The surface this nanobody covers is a face of β-sheet with its neighbouring loops, where aliphatic and aromatic side chains lie among charged ones. It belongs to bS6, a protein of the bacterial small ribosomal subunit.

Target sequence: MNKYEIMFIVKPDVEEDARNAIIENFKKVLTNTEGTVDNVNEWGLRDLAYEIKDYTKGYYVVLDTTTTPANIAEFERLSRINANMLRHLTLRRD

Starting nanobody: QVQLVESGGGLVQVGGSLRLSCVVSGSTYGLFQVGWYRQAPGKRREMVADIMGSIYPKYAGSVKGRFTISRDNAKKTSYLQMNNVKPEDTGVYYCRLFQKGIYWGQGTQVTVSS

In silico complex, binder last:
Amino acid sequence: MNKYEIMFIVKPDVEEDARNAIIENFKKVLTNTEGTVDNVNEWGLRDLAYEIKDYTKGYYVVLDTTTTPANIAEFERLSRINANMLRHLTLRRD
Amino acid sequence: QVQLVESGGGLVQVGGSLRLSCVVSGSTYGLFQVGWYRQAPGKRREMVADIMGSIYPKYAGSVKGRFTISRDNAKKTSYLQMNNVKPEDTGVYYCRLFQKGIYWGQGTQVTVSS
């Protein structure tokens, strides 16, 4: 397993309950079979540096995770198809 | 505390190349969102390039195809490669880091001469 730092940006019009469900689902994906989510840091609603899909704001979340490359690949796949996601990025921490 | 230090500015001839660097220290987060902005005399600071949680950087139309932003998260460094520079590229270049706060470097002067 490796250490990763993940940031993703959720559309600002997603309700808090739906946003929390997105976060919890990603935690399940990152802990599939093995792995941990070591920290969840919600940076919150912020102005974007440039407009994305007609949005000028987004809700930023940063996760610290120790997990498998397979779990990261599934997170990346789900993020690409999630209609409520504006952006995501995974950085190797170690 | 987070600090950003730009380097690599200076005098460059029209059509030439220059690489700017921005070293980040004091941050506990990765370089998820980094940008380069510039300010010419009498003008507002404008975005030149920004990577916002994506592998697809955004560029100002005036620099597209000539400038390339990149990052090395292991070195905590952001780069701006400036190719085929024009007189209009003259100005002070600032790196920007977006994390919990927004951080700016002190700026580095780029002067394009004929």

Numbering runs sequentially along each chain, without an antibody numbering scheme. All structures and binding outcomes here come from computation, and none has been measured. Each mutant is made from the best design so far, called the parent, and its substitutions are carried forward only if it ranks better.

## Mutant 1: Tyr29Ile/Ser54Arg

Tyr29Ile/Ser54Arg ranks worse than the starting design. In CDR1, Tyr29 hydrogen-bonds to target Asn41 and lies against Trp43 and Val62, whereas isoleucine keeps only Trp43. In CDR2, Ser54 grazes the target and arginine finds no stable partner. Losing the tyrosine is a plausible cause, although the two effects are not separated.

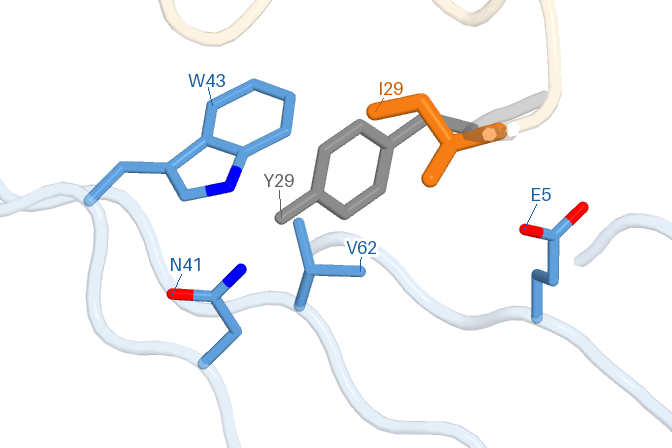
Tyr29Ile, with the old side chain in gray, the new one in orange and target Glu5, Asn41, Trp43 and Val62 in blue. Here and below, any dashes link polar atoms that lie close in one sampled model; a bond that most other predictions lack is treated as absent in the text.

## Mutant 2: Phe32Leu/Phe98Val

With Phe32Leu/Phe98Val, predicted affinity rises, and this mutant becomes the parent. In CDR1, Leu32 retains the phenylalanine's contacts with target Glu5, Met7, Val62 and Leu91, gives up Ile6 and Leu89, and reaches Trp43. In CDR3, Val98 only skims target Trp43, Arg46 and Tyr60, against which Phe98 rested. The smaller side chains may let the loops settle differently, since binder Tyr29 gains a hydrogen bond to target Trp43.

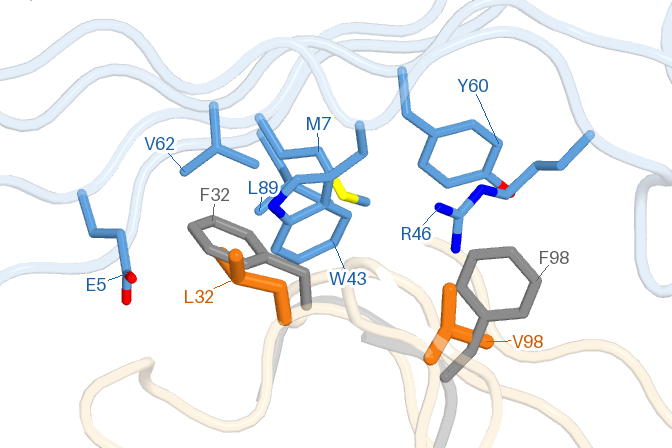
Phe32Leu/Phe98Val beside target Glu5, Met7, Trp43, Arg46, Tyr60 and Val62.

## Mutant 3: Leu32Phe

Reverting with Leu32Phe is predicted to weaken binding. The ring regains target Ile6 and Leu89 but loses Trp43 and Val62. Because Val98 stays in place, this comparison isolates a benefit of leucine, which probably fits this largely hydrophobic patch more closely.

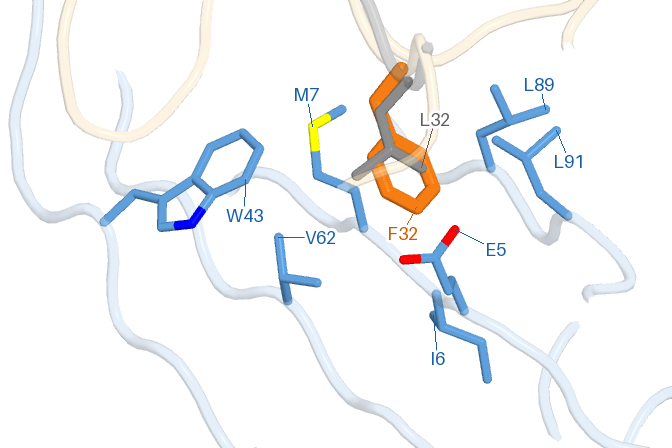
Leu32Phe among target Ile6, Met7, Trp43, Val62 and Leu89.

## Mutant 4: Lys58His/Val98Leu

Lys58His/Val98Leu ranks about the same, so the parent stays. In CDR2, His58 leans on target Tyr50 as lysine did, while the longer Leu98 makes firmer contact with target Tyr60. Either both substitutions are neutral or their effects cancel.

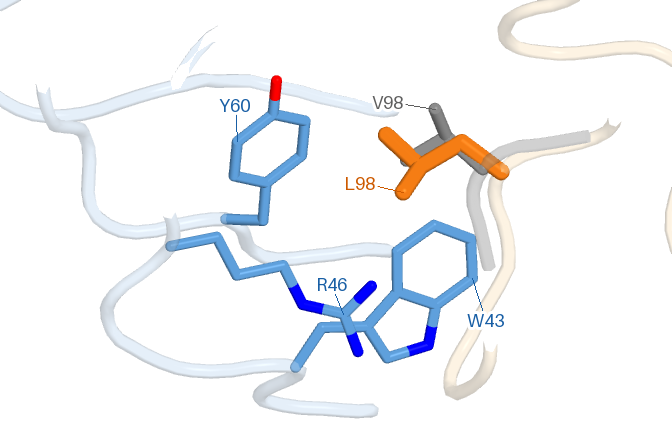
Val98Leu near target Trp43, Arg46 and Tyr60.

## Mutant 5: Gly53Trp

Predicted affinity falls steeply with Gly53Trp. The parent's CDR2 glycine just brushes target Leu89, and the mutant has no reliable modelled placement. Glycine lets a backbone approach a surface closely, so there may be no room for an indole ring.

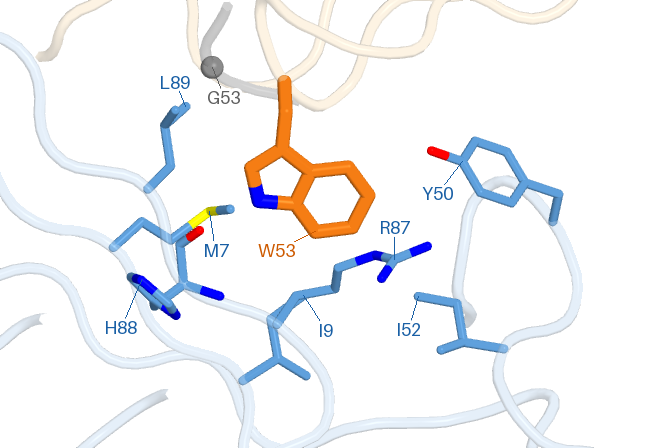
Gly53Trp with target Met7, Ile9, Arg87, His88 and Leu89.

## Mutant 6: Tyr29Ser/Gln99Tyr

Tyr29Ser/Gln99Tyr ranks far worse. In the parent, both residues lie against target Trp43; Tyr29 also contacts Glu5, Asn41 and Val62, and the Gln99 backbone hydrogen-bonds to target Arg46. The mutant complex is too uncertain to interpret. Serine is presumably too small to replace the ring, but either substitution could be responsible.

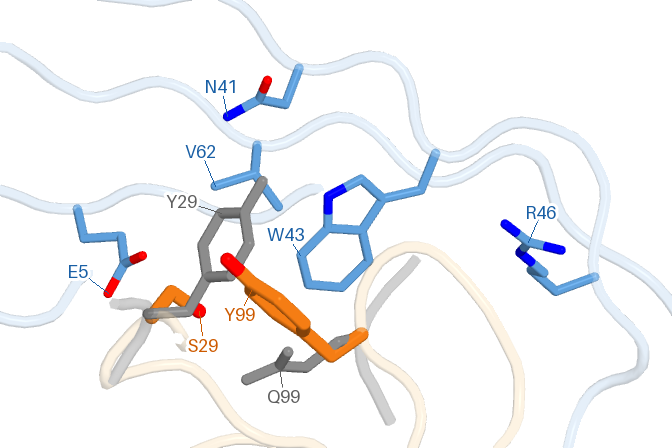
Tyr29Ser/Gln99Tyr with target Glu5, Asn41, Trp43, Arg46 and Val62.

## Mutant 7: Leu32Arg/Lys58Phe

The pair Leu32Arg/Lys58Phe is predicted to diminish binding greatly. Arg32 forms a salt bridge with target Glu5 but loses Val62 and Leu91, and binder Tyr29 loses its hold on target Trp43. Phe58 preserves the contact with target Tyr50. The salt bridge probably cannot repay the cost of bringing a long, charged side chain into a hydrophobic patch, though Phe58 may contribute too.

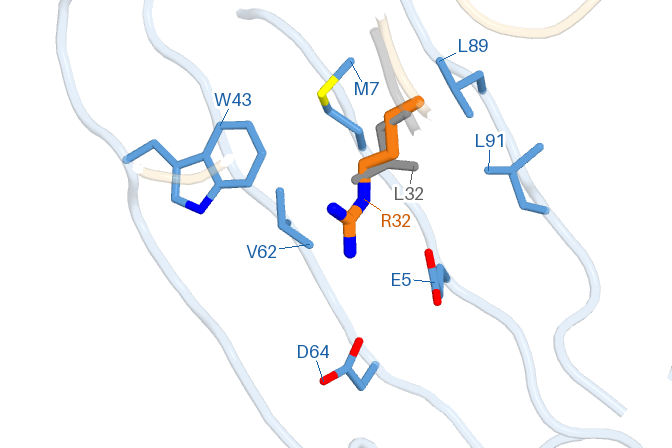
Leu32Arg among target Glu5, Met7, Trp43, Val62 and Leu91.

## Mutant 8: Gly30Ala/Leu31Arg

Gly30Ala/Leu31Arg ranks far worse than the parent. The Gly30 backbone hydrogen-bonds to target Glu5, while Leu31 has only marginal contact with target Leu91. No dependable arrangement emerges for the mutant. An added methyl group or a new charge might disturb CDR1, and this pair cannot distinguish the two.

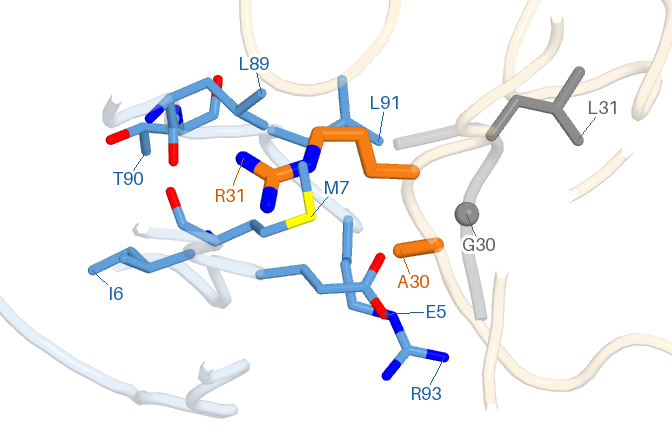
Gly30Ala/Leu31Arg laid onto the parent's pose, near target Glu5, Leu91 and Arg93.

## Mutant 9: Tyr56Lys

Tyr56Lys is predicted to weaken binding. The CDR2 tyrosine rests against target Arg87, whereas lysine leaves it and merely grazes Tyr50. Binder Met52 also shifts from target Ile9 and Arg87 toward Leu48, Ala49 and Ile52. Aromatic rings pair well with arginine's flat guanidinium group, which may be what lysine lacks.

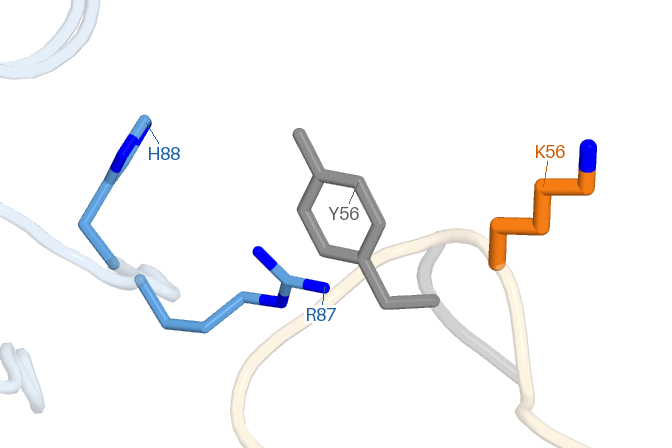
Tyr56Lys beside target Arg87 and His88.

## Mutant 10: Gly53Leu

With Gly53Leu, predicted affinity falls sharply. Where glycine hardly met the target, leucine contacts Met7, Phe8, Ile9, His88 and Leu89. However, binder Tyr29 loses its hydrogen bond to target Trp43, and binder Leu32 loses contact with the same residue. The added bulk seems to displace CDR1, so local gains can come at a cost elsewhere.

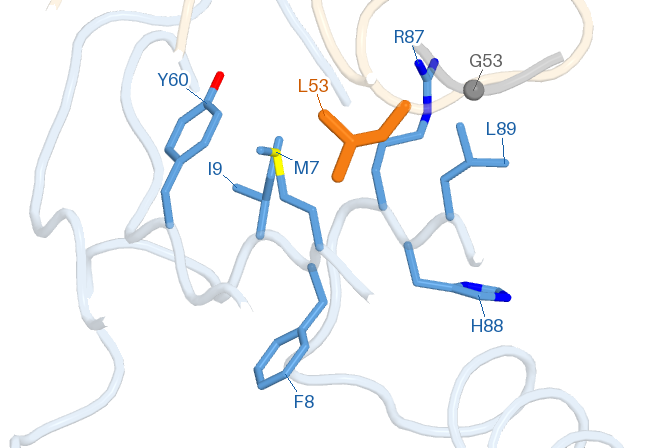
Gly53Leu, with the parent laid onto the new pose, near target Met7, Ile9, His88 and Leu89.

## Mutant 11: Tyr56Asp

Tyr56Asp ranks worse. Aspartate could in principle pair with target Arg87, yet it loses that contact and only skims Tyr50, as lysine did. Since opposite charges both fare poorly, the missing ring is the likelier explanation.

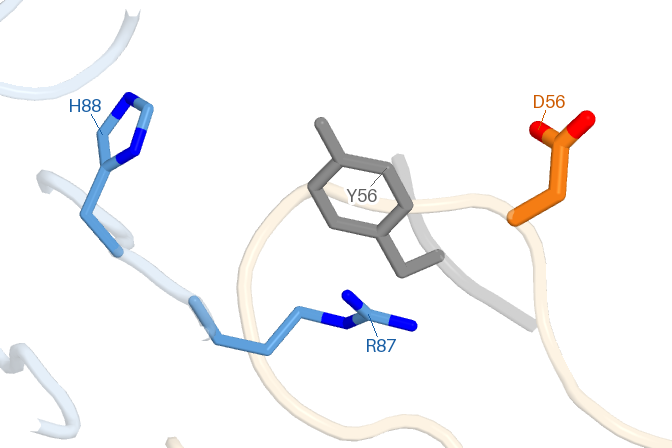
Tyr56Asp beside target Arg87 and His88.

## Mutant 12: Tyr29Leu

On its own, Tyr29Leu is predicted to weaken binding severely. Tyrosine spans target Glu5, Asn41, Trp43 and Val62, while the leucine mutant cannot be placed with confidence. Hydrophobicity alone appears insufficient here, and the ring's reach, its hydroxyl or both probably matter.

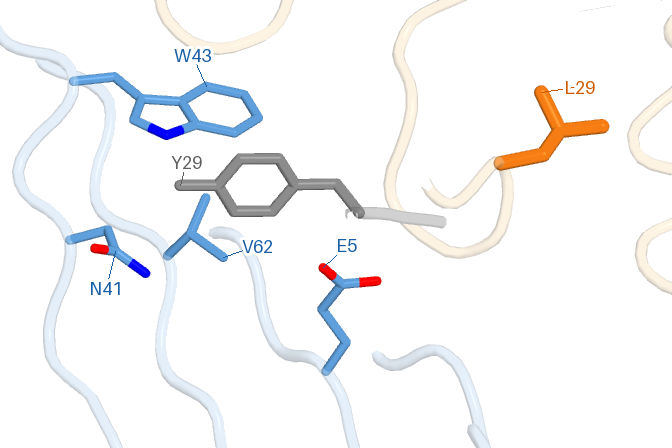
Tyr29Leu laid onto the parent's pose, with target Glu5, Asn41, Trp43 and Val62.

## Mutant 13: Tyr29Leu/Leu32Met

Tyr29Leu/Leu32Met ranks far worse. Leu29 makes only glancing contact with target Glu5, Trp43 and Arg93. Met32 trades target Trp43 and Val62 for Ile6 and Leu89, as phenylalanine did. Methionine does not rescue Tyr29Leu, but its own effect remains unknown.

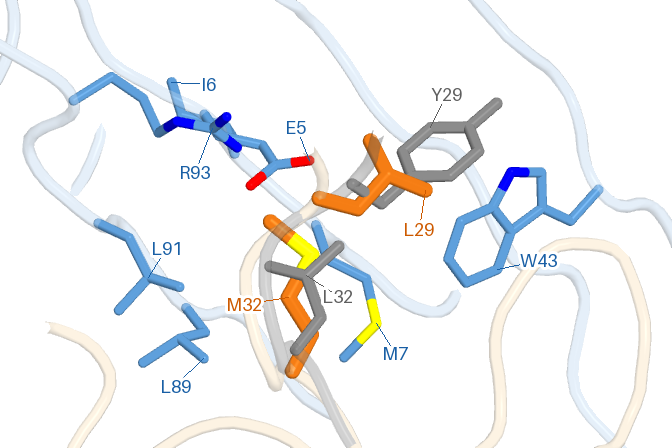
Tyr29Leu/Leu32Met with target Glu5, Ile6, Trp43, Leu89 and Arg93.

## Mutant 14: Gly53Lys

Gly53Lys brings a large fall in predicted affinity. Glycine sits at the edge of target Leu89, and the mutant gives no trustworthy complex for comparison. Aromatic, aliphatic and charged replacements all do badly, suggesting a need for glycine's small size or backbone freedom.

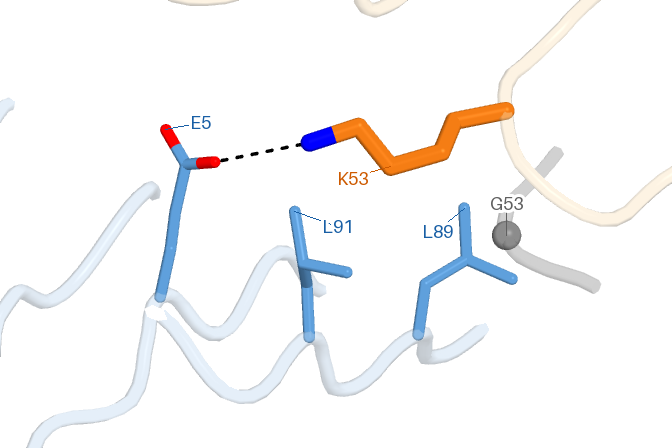
Gly53Lys with target Glu5, Leu89 and Leu91.

## Mutant 15: Lys58His

Lys58His alone is predicted to boost binding, and this mutant becomes the parent. Both side chains lie against target Tyr50, and the only other change is that binder Tyr29 loses packing against target Asn41, so the contacts do not explain the gain. The imidazole ring may simply suit the tyrosine better. The result also suggests that Val98Leu offset this benefit in mutant 4.

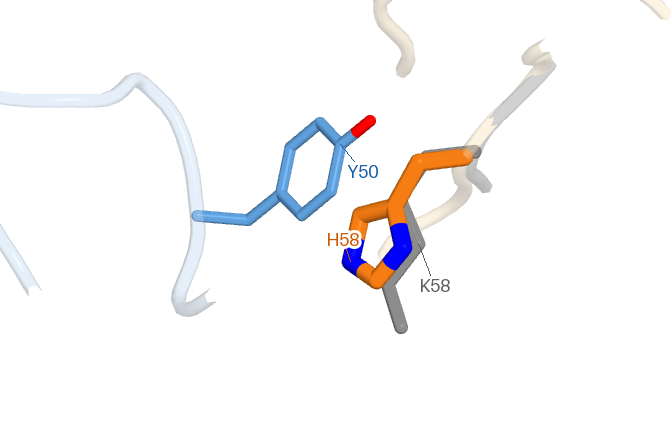
Lys58His beside target Tyr50.

## Mutant 16: Val98Leu/Lys100Gly

Against the new parent, Val98Leu/Lys100Gly ranks far worse. Val98 scarcely engages the target, but Lys100 lies along target Trp43 and hydrogen-bonds to Arg46 through its backbone. The mutant's placement is uncertain. Glycine removes the side chain and may loosen CDR3, although Leu98 could share the blame.

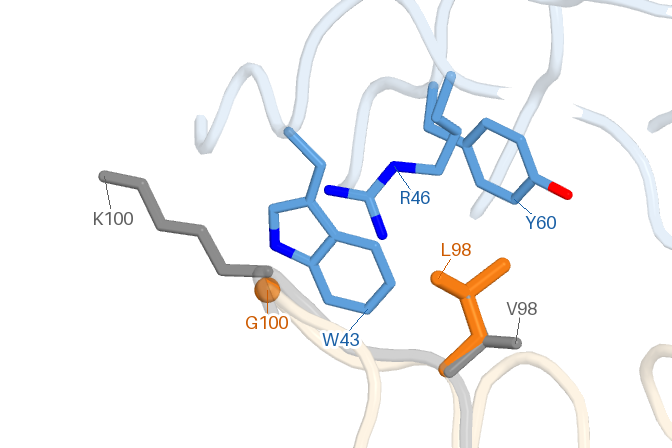
Val98Leu/Lys100Gly laid onto the parent's pose, near target Trp43, Arg46 and Tyr60.

## Mutant 17: Leu32Ile

Leu32Ile is predicted to diminish binding substantially. Isoleucine keeps target Glu5, Met7, Trp43 and Val62 and exchanges Leu91 for Leu89, while binder Tyr29 loses target Val62. These modest shifts hardly account for so large an effect. Branching closer to the backbone may fit the site poorly.

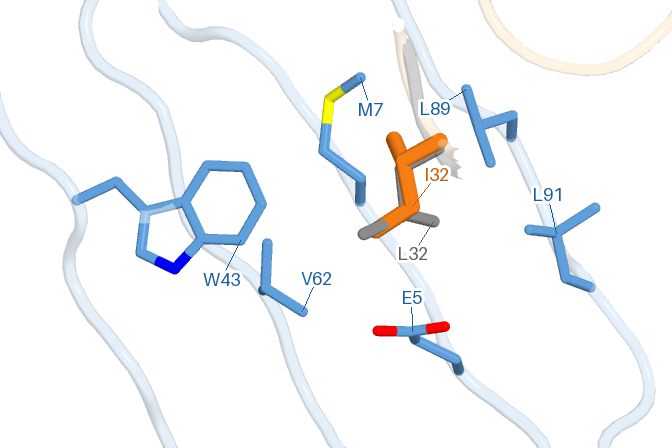
Leu32Ile among target Met7, Trp43, Val62, Leu89 and Leu91.

## Mutant 18: Gln33Glu

Predicted affinity falls steeply with Gln33Glu. Glutamate keeps the hydrogen bond to target Tyr60 and adds packing against it, while binder Tyr56 loses its hydrogen bond to the backbone of target His88. The local contacts do not explain the drop, which may reflect the cost of shielding a negative charge from water.

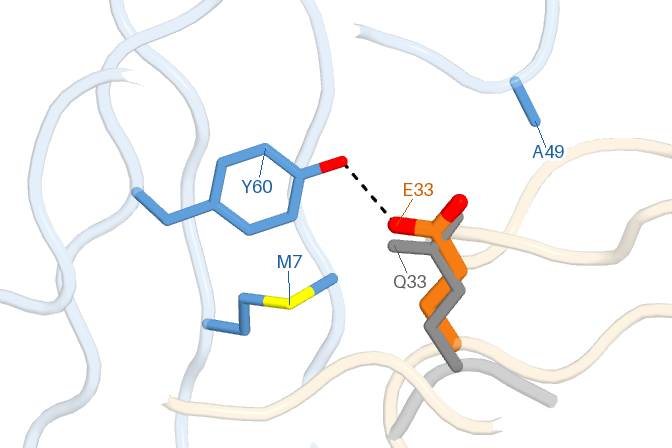
Gln33Glu near target Met7, Ala49 and Tyr60.

## The final design

The best design is mutant 15, which carries Phe32Leu/Lys58His/Phe98Val. It ranks far better than the starting nanobody, and its interface is predicted with confidence.

Final sequence: QVQLVESGGGLVQVGGSLRLSCVVSGSTYGLLQVGWYRQAPGKRREMVADIMGSIYPHYAGSVKGRFTISRDNAKKTSYLQMNNVKPEDTGVYYCRLVQKGIYWGQGTQVTVSS

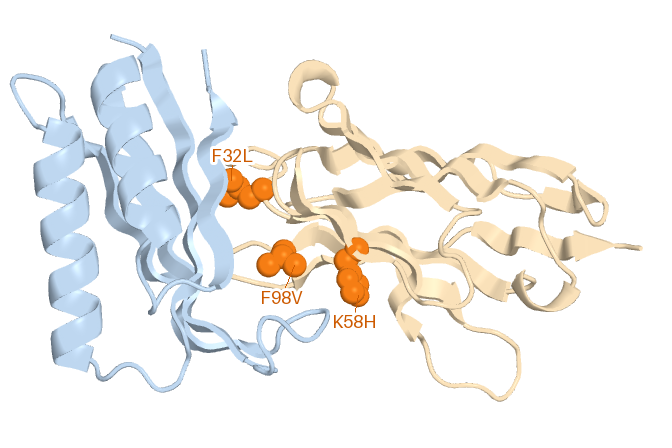
The whole final complex, with the target in pale blue, the binder in pale orange and the side chains of Leu32, His58 and Val98 as orange spheres.

## What this target wants from a binder

The predictions favor a closely fitted CDR1 over target Glu5, Met7, Trp43, Val62 and Leu91. Binder position 29 prefers tyrosine, which combines packing with a hydrogen bond, made to target Asn41 in the final design. Position 32 prefers leucine over phenylalanine or isoleucine. Alongside them, the Gly30 backbone bonds to target Glu5, and neutral Gln33 bonds to target Tyr60.

In CDR2, the favored residues are glycine at 53, tyrosine at 56 against target Arg87 and His88, and histidine at 58 against target Tyr50, which binder Asp50 and Met52 also contact. In CDR3, Gln99 and Lys100 rest on target Trp43 and offer backbone hydrogen bonds to Arg46. Valine suffices at 98, although its advantage over phenylalanine is not isolated.

The predictions disfavor bulk at 53, smaller nonaromatic residues at 29, a negative charge at 33, either charge at 56 and probably arginine at 32. An extra contact or salt bridge is a poor trade in these models when it comes with a loosened grip of CDR1 on the sheet.